# Fitting an antibody to a run of aspartates

An aspartate, the middle one of three in a row, juts from a short helix of our target, a DUF6129 domain-containing protein from Betaproteobacteria. The binder facing it is an antibody Fv. Every structure here is generated by a model, and every effect on binding is a prediction from scoring those structures, with nothing measured.

The target sequence: MISNDILGAVAAMVSEQGAGEAVVSTMRVRWPNLRFTYCSDDDMPPRLGPALTGPGFNLYLIANGDHCLALTKDPDVAIGVVVAEVVED

The starting design: VH: QVQLQESGPGLVKPSQTLSLTCTVSAYSITSGYTWNWIRQHPGKGLEWIGYISYRGRIRYNPSLKSRVTISRDTSKNQFSLKLSSVTAADTAVYYCARIAIWSDDDSWGQGTTLTVSS VL: DIQMTQSPSSLSASVGDRVTITCRASQNIDFILAWYQQKPGKVPKPLIYSASRLHSGVPSRFSGSGSGTDFTLTISSLQPEDVATYFCHQLMQIPYTFGAGTKLELK

Here is the predicted structure of the unmutated complex.
């Protein structure tokens, strides 16, 4: 379960500190029971829209799939967040 | 189902510009994913050259950035690689690839051999 | 740049053996790692994405595990058609980098 409050807090951290591994490492300390990873938004599946859009980044949700992590749109099954950097052209 | 096919000259002289084209069928290069160039040197590992994303954003390997240009022609569903000032060190098999890190949608072309020879 | 170190560089094994190939990243890549199989004269074939997810059509004897910096590709029971070179590939940070490969041969 990933609440709107958690997504909002994650978004605020990325807005303040910038997208990257450093801010994601801070998230892992703050929410030790959640999964966090960082990548380029260019790598995200086109049919899966972000859970939250911010300046220079998108947030996506991670869930447990069959024995593996998978992207989801459903916050109720979500166990983590992908911080996806939107690189300006 | 998606298919990628490289085309290009096979042999290029030193100091010339290599030009390769990847033709994509059964999927639009503007619909998703990153569209990559990767090369494999003889008897060696793989080297990522760069990509153009479905949005048109271009990223390069910094080691090649000064010599490489990637572009696309969306009306032909093609993307292309130009590598300038080639030397013998650029001799390799060149692949184009659709890369998907979150799904099983990776697809590679068959590869085309470029030889740089006087 | 993130360097990918594969181990071993080559190995020989018999049909039916359990084979383990490792890949270590020079810094954290979470689970954003792929494995490829390349047979002689052929294009690399995708095996594993997201460290542990099998591509469609890959036999179930292949599995991937690991996160962070240490990753493993396992073949539970080696078959003759598994003779190939295996590469790991990180997709977290540009430049995207490959391991140097592990050449697997039959005894």
């Amino acid at each position: 379960m990933i609440s709107n409050d958690i997504l909002g807090a994650v978004a605020a951290m990325v807005s303040e500190q910038g997208a990257g591994e450093a801010v994601v490492s801070t998230m892992r300390v703050r929410w030790p029971n959640l999964r966090f990873t960082y990548c380029s938004d260019d790598d995200m599946p086109p049919r899966l829209g972000p859970a939250l859009t911010g300046p220079g980044f998108n947030l996506y949700l991670i869930a447990n799939g069959d024995h593996c992590l998978a992207l989801t749109k459903d916050p109720d099954v979500a166990i983590g967040v992908v911080v996806a950097e939107v690189v300006e052209d | 189902q998606v298919q990628l096919q490289e085309s290009g000259p096979g042999l290029v002289k030193p100091s010339q510009t290599l030009s390769l084209t990847c033709t994509v069928s059964a999927y639009s290069i503007t619909s998703g994913y990153t569209w990559n160039w990767i090369r494999q040197h003889p008897g060696k590992g793989l080297e990522w050259i760069g990509y153009i994303s479905y949005r048109g954003r271009i990223r390069y390997n910094p080691s090649l950035k000064s010599r490489v240009t990637i572009s696309r022609d969306t009306s032909k569903n093609q993307f292309s690689l130009k590598l300038s000032s080639v030397t013998a060190a650029d001799t390799a098999v060149y692949y184009c690839a659709r890369i998907a890190i979150w799904s099983d949608d990776d697809s590679w072309g068959q590869g085309t051999t470029l030889t740089v020879s006087s | 740049d993130i360097q990918m170190t594969q181990s071993p560089s080559s190995l020989s094994a018999s049909v039916g053996d359990r084979v383990t190939i490792t890949c270590r990243a020079s810094q954290n890549i979470d689970f954003i790692l792929a494995w490829y199989q390349q047979k002689p004269g052929k294009v690399p074939k995708p095996l594993i994405y997201s460290a542990s997810r099998l591509h469609s059509g890959v036999p179930s004897r292949f599995s991937g595990s690991g996160s962070g910096t240490d990753f493993t590709l396992t073949i539970s029971s080696l078959q003759p058609e598994d003779v190939a070179t295996y590469f790991c590939h990180q997709l977290m940070q540009i430049p995207y980098t490959f391991g140097a490969g592990t050449k697997l041969e039959l005894k």

Numbering runs sequentially along each chain, not by an antibody scheme. Binder residues are marked VH or VL, and unmarked residues belong to the target. That central aspartate is D42, flanked by D41 and D43. Each round alters the running best, which is initially the starting design.

## The acidic helix and the neighboring strand

What happens with VH Y51L/I101F and VL F31D together? VH Y51 hydrogen-bonds to D42, VH I101 rests against D43, and VL F31 lies on T37 and L69. The design ranks far worse, and the model cannot place it with confidence. Losing a hydrogen bond and putting a charge beside a leucine are both plausible costs, though neither is tested alone.

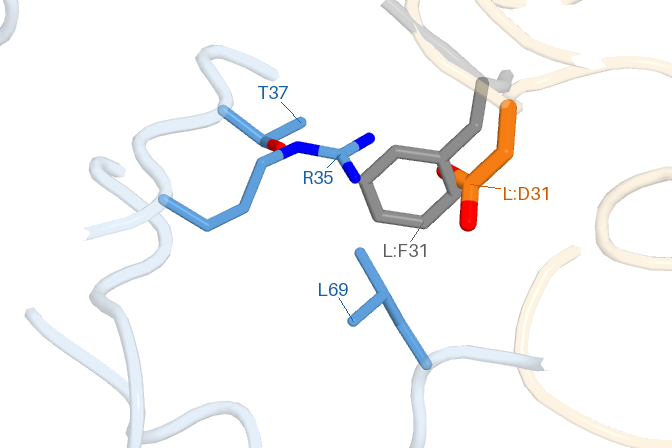
VL F31D near R35, T37 and L69, with the old side chain gray, the new one orange and target residues blue. In every panel, a dashed line is a polar contact in that particular model; the text counts only contacts that most of the models share.

How does VH R55K/R57N with VL F31W fare? VH R55 forms salt bridges with D41 and D42, VH R57 pairs with D42 and D89 and touches V87, and VL F31 covers T37 and L69. Predicted affinity rises, making this the running best. VH K55 keeps both salt bridges, VH N57 and VH S53 now hydrogen-bond to D42, and VL W31 extends to I62. Closer polar contacts and a broader ring may both help, but the credit belongs to the set.

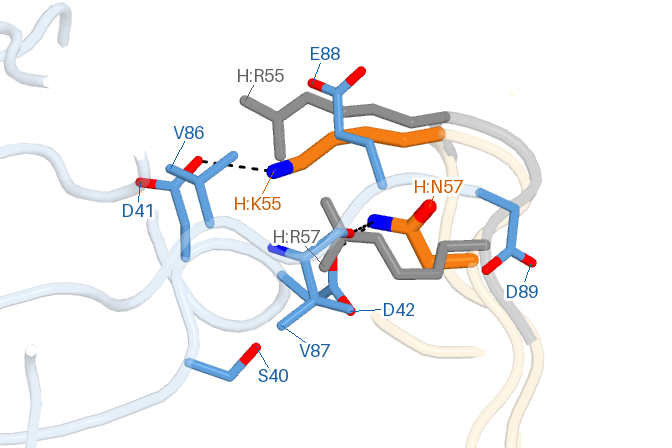
VH R57N/R55K beside D41, D42, V87 and D89.

What does VL Y96R do, given that this CDR-L3 tyrosine hydrogen-bonds to D43? The modelled interface improves, and the change is carried forward. VL R96 forms a salt bridge with D43, so the likely gain comes from giving a carboxylate a charged partner in place of a neutral one.

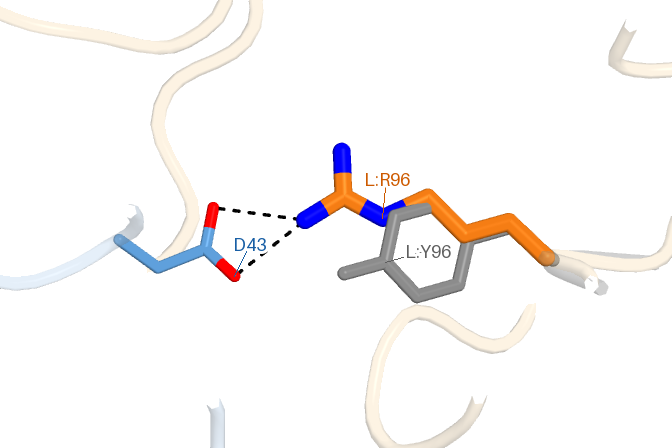
VL Y96R facing D43.

Does VL Q93F matter, at a position that only grazes E21? The ranking is about the same, so the glutamine stays. The new ring does lie against E21, but a nonpolar face probably has little to offer a glutamate.

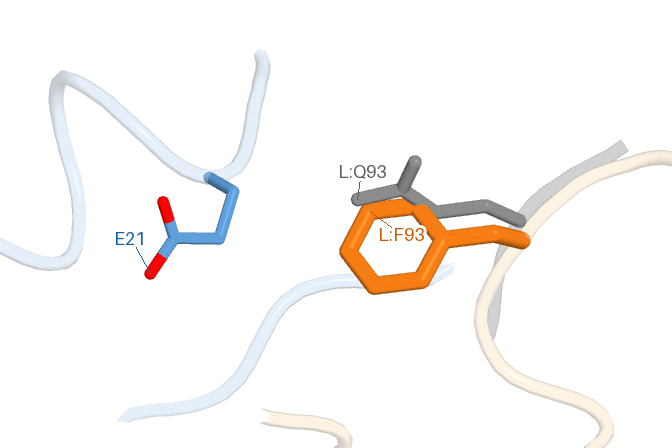
VL Q93F next to E21.

What about VH T34R, replacing a CDR-H1 threonine that sits against D42? Predicted affinity falls sharply. The arginine reaches D43 and forms a salt bridge, while VH Y51 loses its contacts with D42. The long side chain seems to disrupt the arrangement around D42 for the sake of an aspartate that already has a partner.

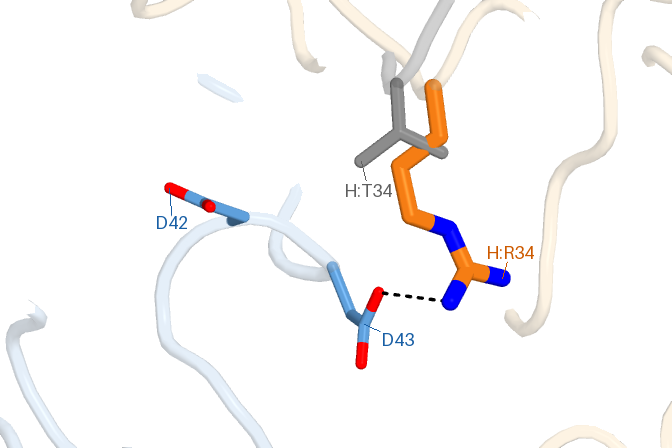
VH T34R alongside D42 and D43.

## The VH loops and the edges of the site

Where does VH S31E/Y54P with VL M92S lead? VH S31 brushes P46, VH Y54 packs against it, and VL M92 rests on Y38. The design ranks worse. VH E31 gains a salt bridge to R47 and VH P54 still touches P46, but VL S92 hardly reaches Y38, and both VH S53 and VH K55 lose bonds to D42. Those losses plausibly outweigh the new charge pair.

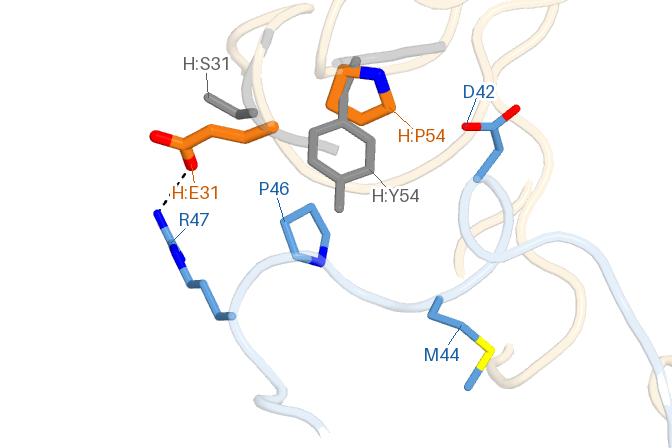
VH Y54P/S31E near D42, M44, P46 and R47.

How does the site respond to VH S31M/S53R/N57W? VH S31 is barely in contact with P46, whereas VH S53 and VH N57 both hydrogen-bond to D42. The ranking drops a long way, and no reliable binding geometry emerges. Two bulky replacements may crowd the aspartate, although there are no contacts to check this against.

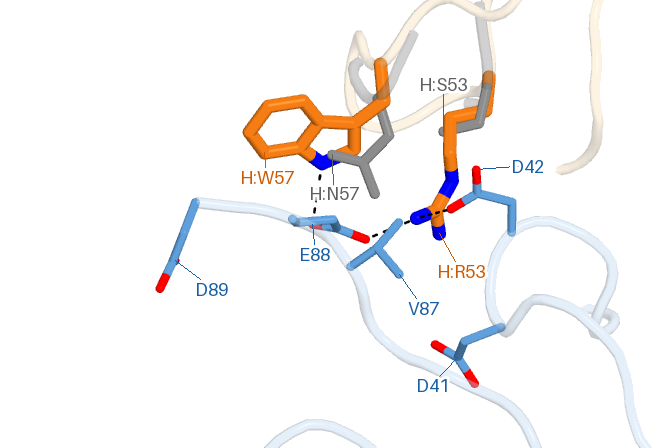
VH N57W/S53R near D41, D42, V87 and D89.

What comes of VH S31R/R59K with VL S52F? All three original residues make only light contact: VH S31 with P46, VH R59 with S40, D42 and V87, and VL S52 with H67 and C68. The modelled interface deteriorates. VL F52 settles onto H67 and C68, but VH R31 lands close to R47, and repulsion between the two arginines is one possible cause.

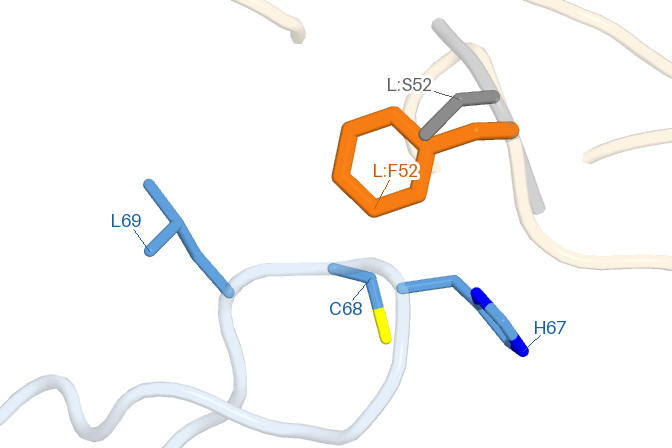
VL S52F beside H67, C68 and L69.

Is VH Y33D felt at the interface, when the tyrosine by now only skims D42? It is predicted to be harmless but brings no gain, and is not kept. The aspartate is just as peripheral, which probably explains why its charge is tolerated.

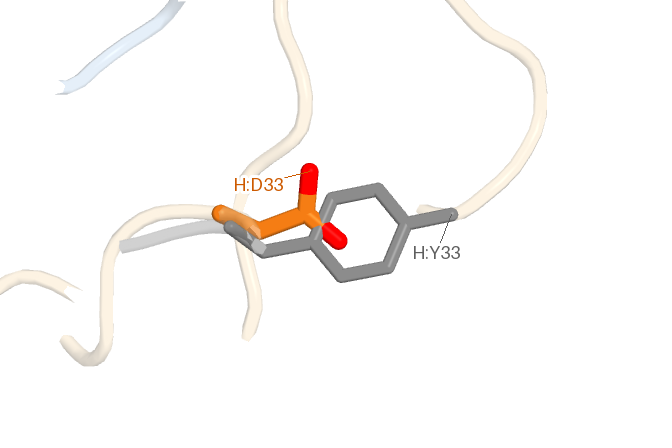
VH Y33D, with no target residue close enough to be drawn.

And VL I32L, at a residue lightly touching T37, Y38 and C39? Predicted affinity holds about level, and the isoleucine remains. Leucine makes the same faint contacts, as one might expect from an isomer in a loosely packed spot.

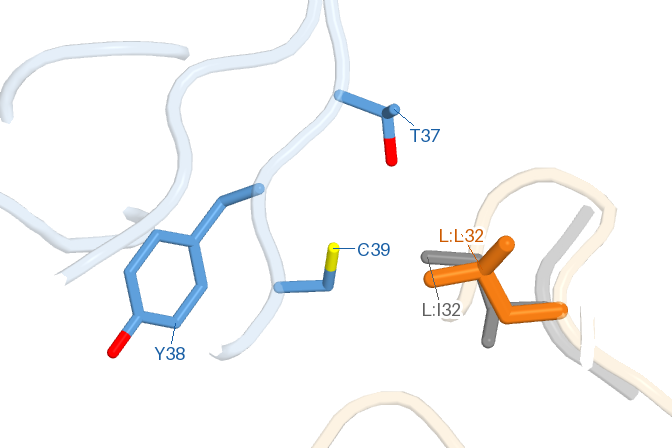
VL I32L near T37, Y38 and C39.

What follows from VH S31Y/S53N with VL R96H? VH S31 borders P46, VH S53 hydrogen-bonds to D42, and VL R96 pairs with D43. This combination ranks much worse. VH N53 keeps the hydrogen bond, but VL H96 has no stable contact, and the salt bridge to D42 passes from VH K55 to VH R59. Giving up the D43 charge pair is a likely contributor, in line with the earlier gain from VL Y96R.

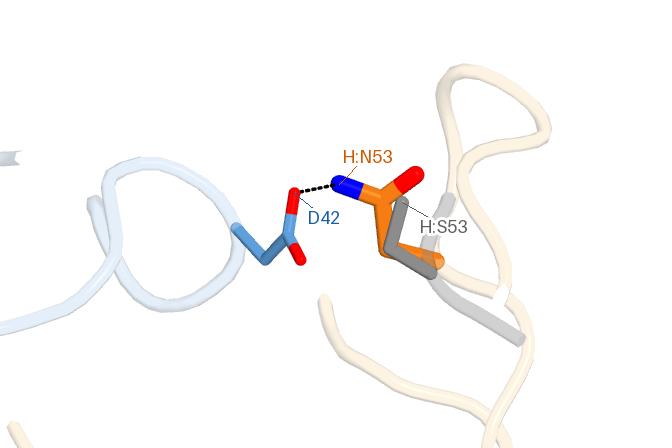
VH S53N next to D42.

## The VL side of the site

Does VL R53L shift anything? This CDR-L2 arginine lies against C68 and hydrogen-bonds to the backbone of L69. The ranking barely moves, and the running best stands. Leucine retains the C68 contact without the hydrogen bond, suggesting that the bond adds little.

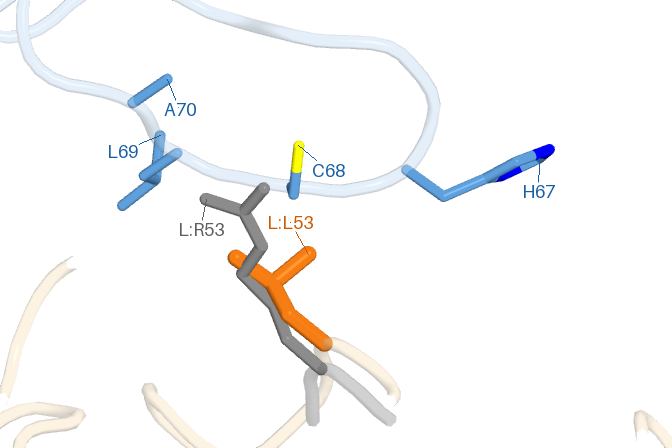
VL R53L beside H67, C68 and L69.

What is the effect of VL N28H, where the asparagine hydrogen-bonds to E21? The change is predicted to be neutral and is left behind. Histidine only brushes E21 and the target's R28, so this hydrogen bond also appears dispensable.

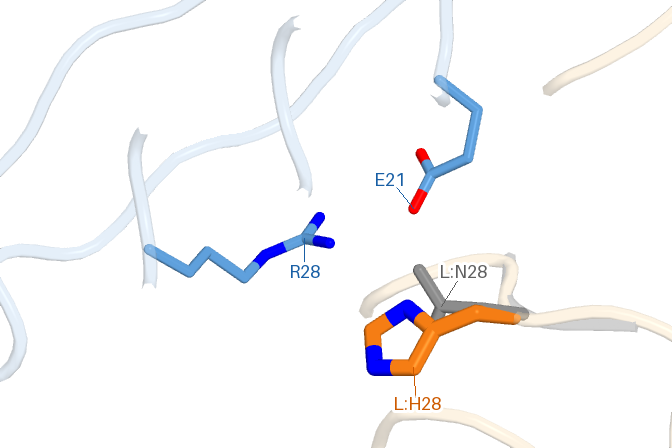
VL N28H near the target's E21 and R28.

## CDR-H2 against D42 and P46

How do VH Y51L/K55L and VL S52L play out? VH Y51 hydrogen-bonds to D42, VH K55 bridges D41 and D42, and VL S52 sits at the fringe of H67 and C68. The modelled interface deteriorates badly. VL L52 packs against C68, but VH L51 loses steady contact and VH L55 scarcely touches D42. Leucine offers neither a donor nor a charge, so the aspartates are probably left short of partners.

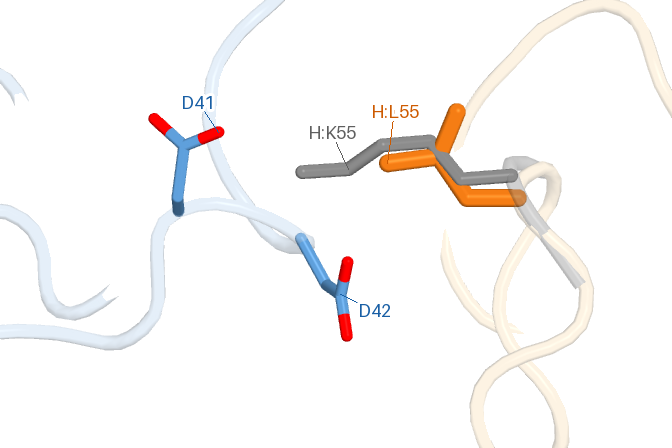
VH K55L facing D41 and D42.

What does VH Y51Q/S53N/R59I bring? VH Y51 and VH S53 both hydrogen-bond to D42, while VH R59 lies loosely by S40, D42 and V87. Predicted affinity falls steeply. VH N53 still bonds to D42, but VH Q51 and VH I59 make no lasting contact, and VH K55 lets go of D41. New bonds to R47 elsewhere do not compensate. Glutamine may simply be too short to stand in for the tyrosine.

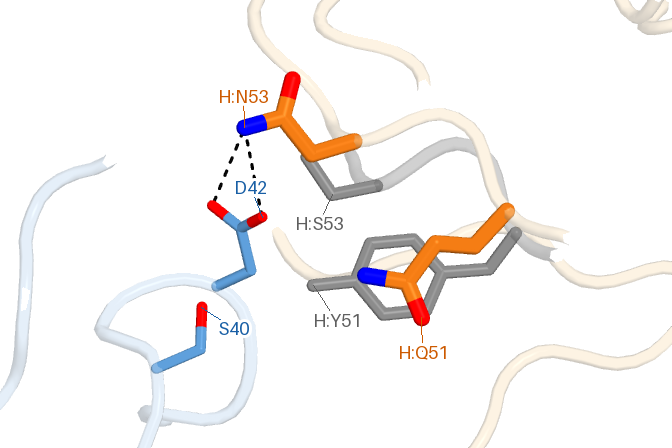
VH S53N/Y51Q near S40 and D42.

What happens with VH Y54D alone, in place of the ring resting on P46? It is predicted to be harmful. The aspartate finds no steady partner, and neighboring VH K55 loses its salt bridge to D42. The missing ring-on-proline packing and an extra negative charge near the acidic helix could both contribute.

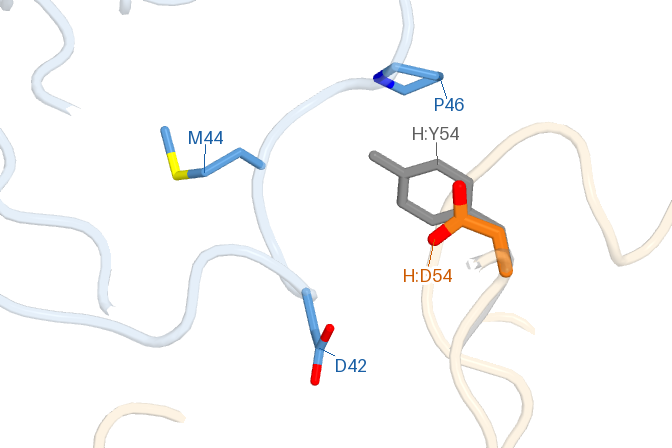
VH Y54D near D42, M44 and P46.

## CDR-H3 and CDR-L1

How does VH N57K/I101Y/W102S turn out? VH N57 hydrogen-bonds to D42, VH I101 touches D43, and VH W102 packs against M44, L71 and V82. The design ranks far below the running best, with no trustworthy placement on the target. Stripping the tryptophan from its hydrophobic patch is a natural suspect, but the other two changes may share the blame.

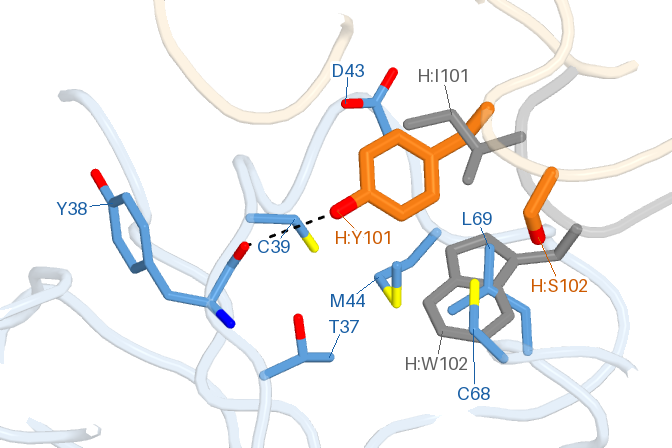
VH W102S/I101Y near C39, D43, M44 and L69.

What does VL D30S do? The aspartate forms a salt bridge with the target's R28 and hydrogen-bonds to T37, while sitting close to negatively charged E21. The design ranks better and becomes the running best. Serine hydrogen-bonds to both R28 and T37, VL N28 switches from E21 to R28, and VL W31 gains contact with F36. Relieving the repulsion from E21 seems to be worth more than the salt bridge.

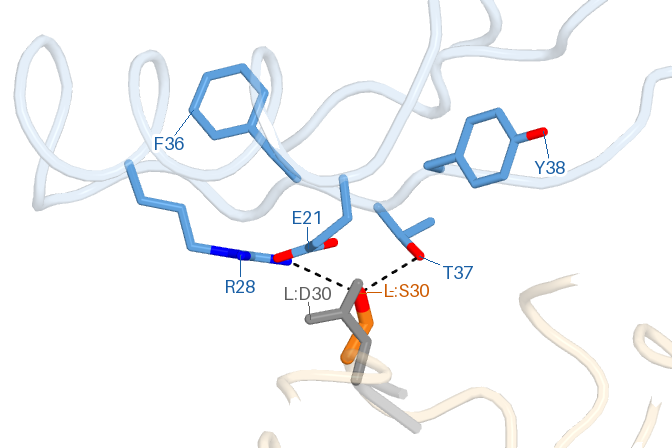
VL D30S among the target's E21, R28, F36 and T37.

## What this target wants

The best design overall carries VH R55K/R57N and VL D30S/F31W/Y96R. It ranks far better than the starting design, and its interface is predicted with confidence.

Its sequence: VH: QVQLQESGPGLVKPSQTLSLTCTVSAYSITSGYTWNWIRQHPGKGLEWIGYISYKGNIRYNPSLKSRVTISRDTSKNQFSLKLSSVTAADTAVYYCARIAIWSDDDSWGQGTTLTVSS VL: DIQMTQSPSSLSASVGDRVTITCRASQNISWILAWYQQKPGKVPKPLIYSASRLHSGVPSRFSGSGSGTDFTLTISSLQPEDVATYFCHQLMQIPRTFGAGTKLELK

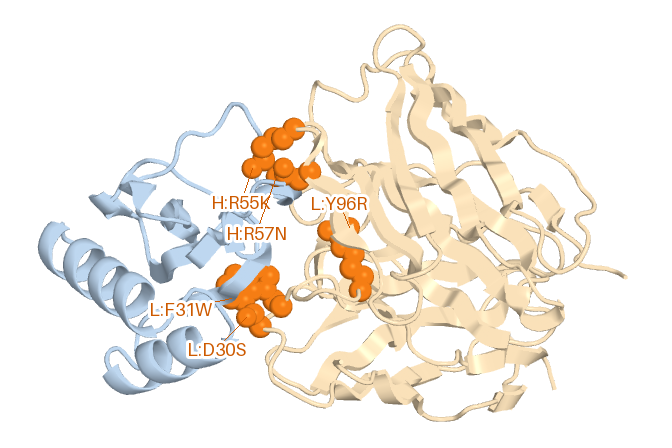
The final complex, with the target pale blue, the binder pale orange and side chains that differ from the start as orange spheres.

The predictions favor surrounding D42 with hydrogen-bond donors, here VH Y51, S53 and N57, with a compact residue at VH 34. They also favor well-placed positive charges: VH K55 for D41 and D42, and VL R96 for D43.

Aromatic side chains cover the less polar surfaces: VH Y54 on P46, VH W102 on M44, L71 and V82, and VL W31 on the patch around T37, I62 and L69. At VL 30, between E21 and R28, a small neutral donor is preferred to an acid. Several of these preferences rest on grouped changes, while those at VH 34, VH 54, VL 30 and VL 96 have support from single ones.

The predictions argue against bulky additions around D42, removing its polar partners, and acids at VH 54 or VL 30. Single swaps at VH 33 and VL 28, 32, 53 and 93 make little difference. A new salt bridge appears worthwhile only when it leaves the network around D42 in place.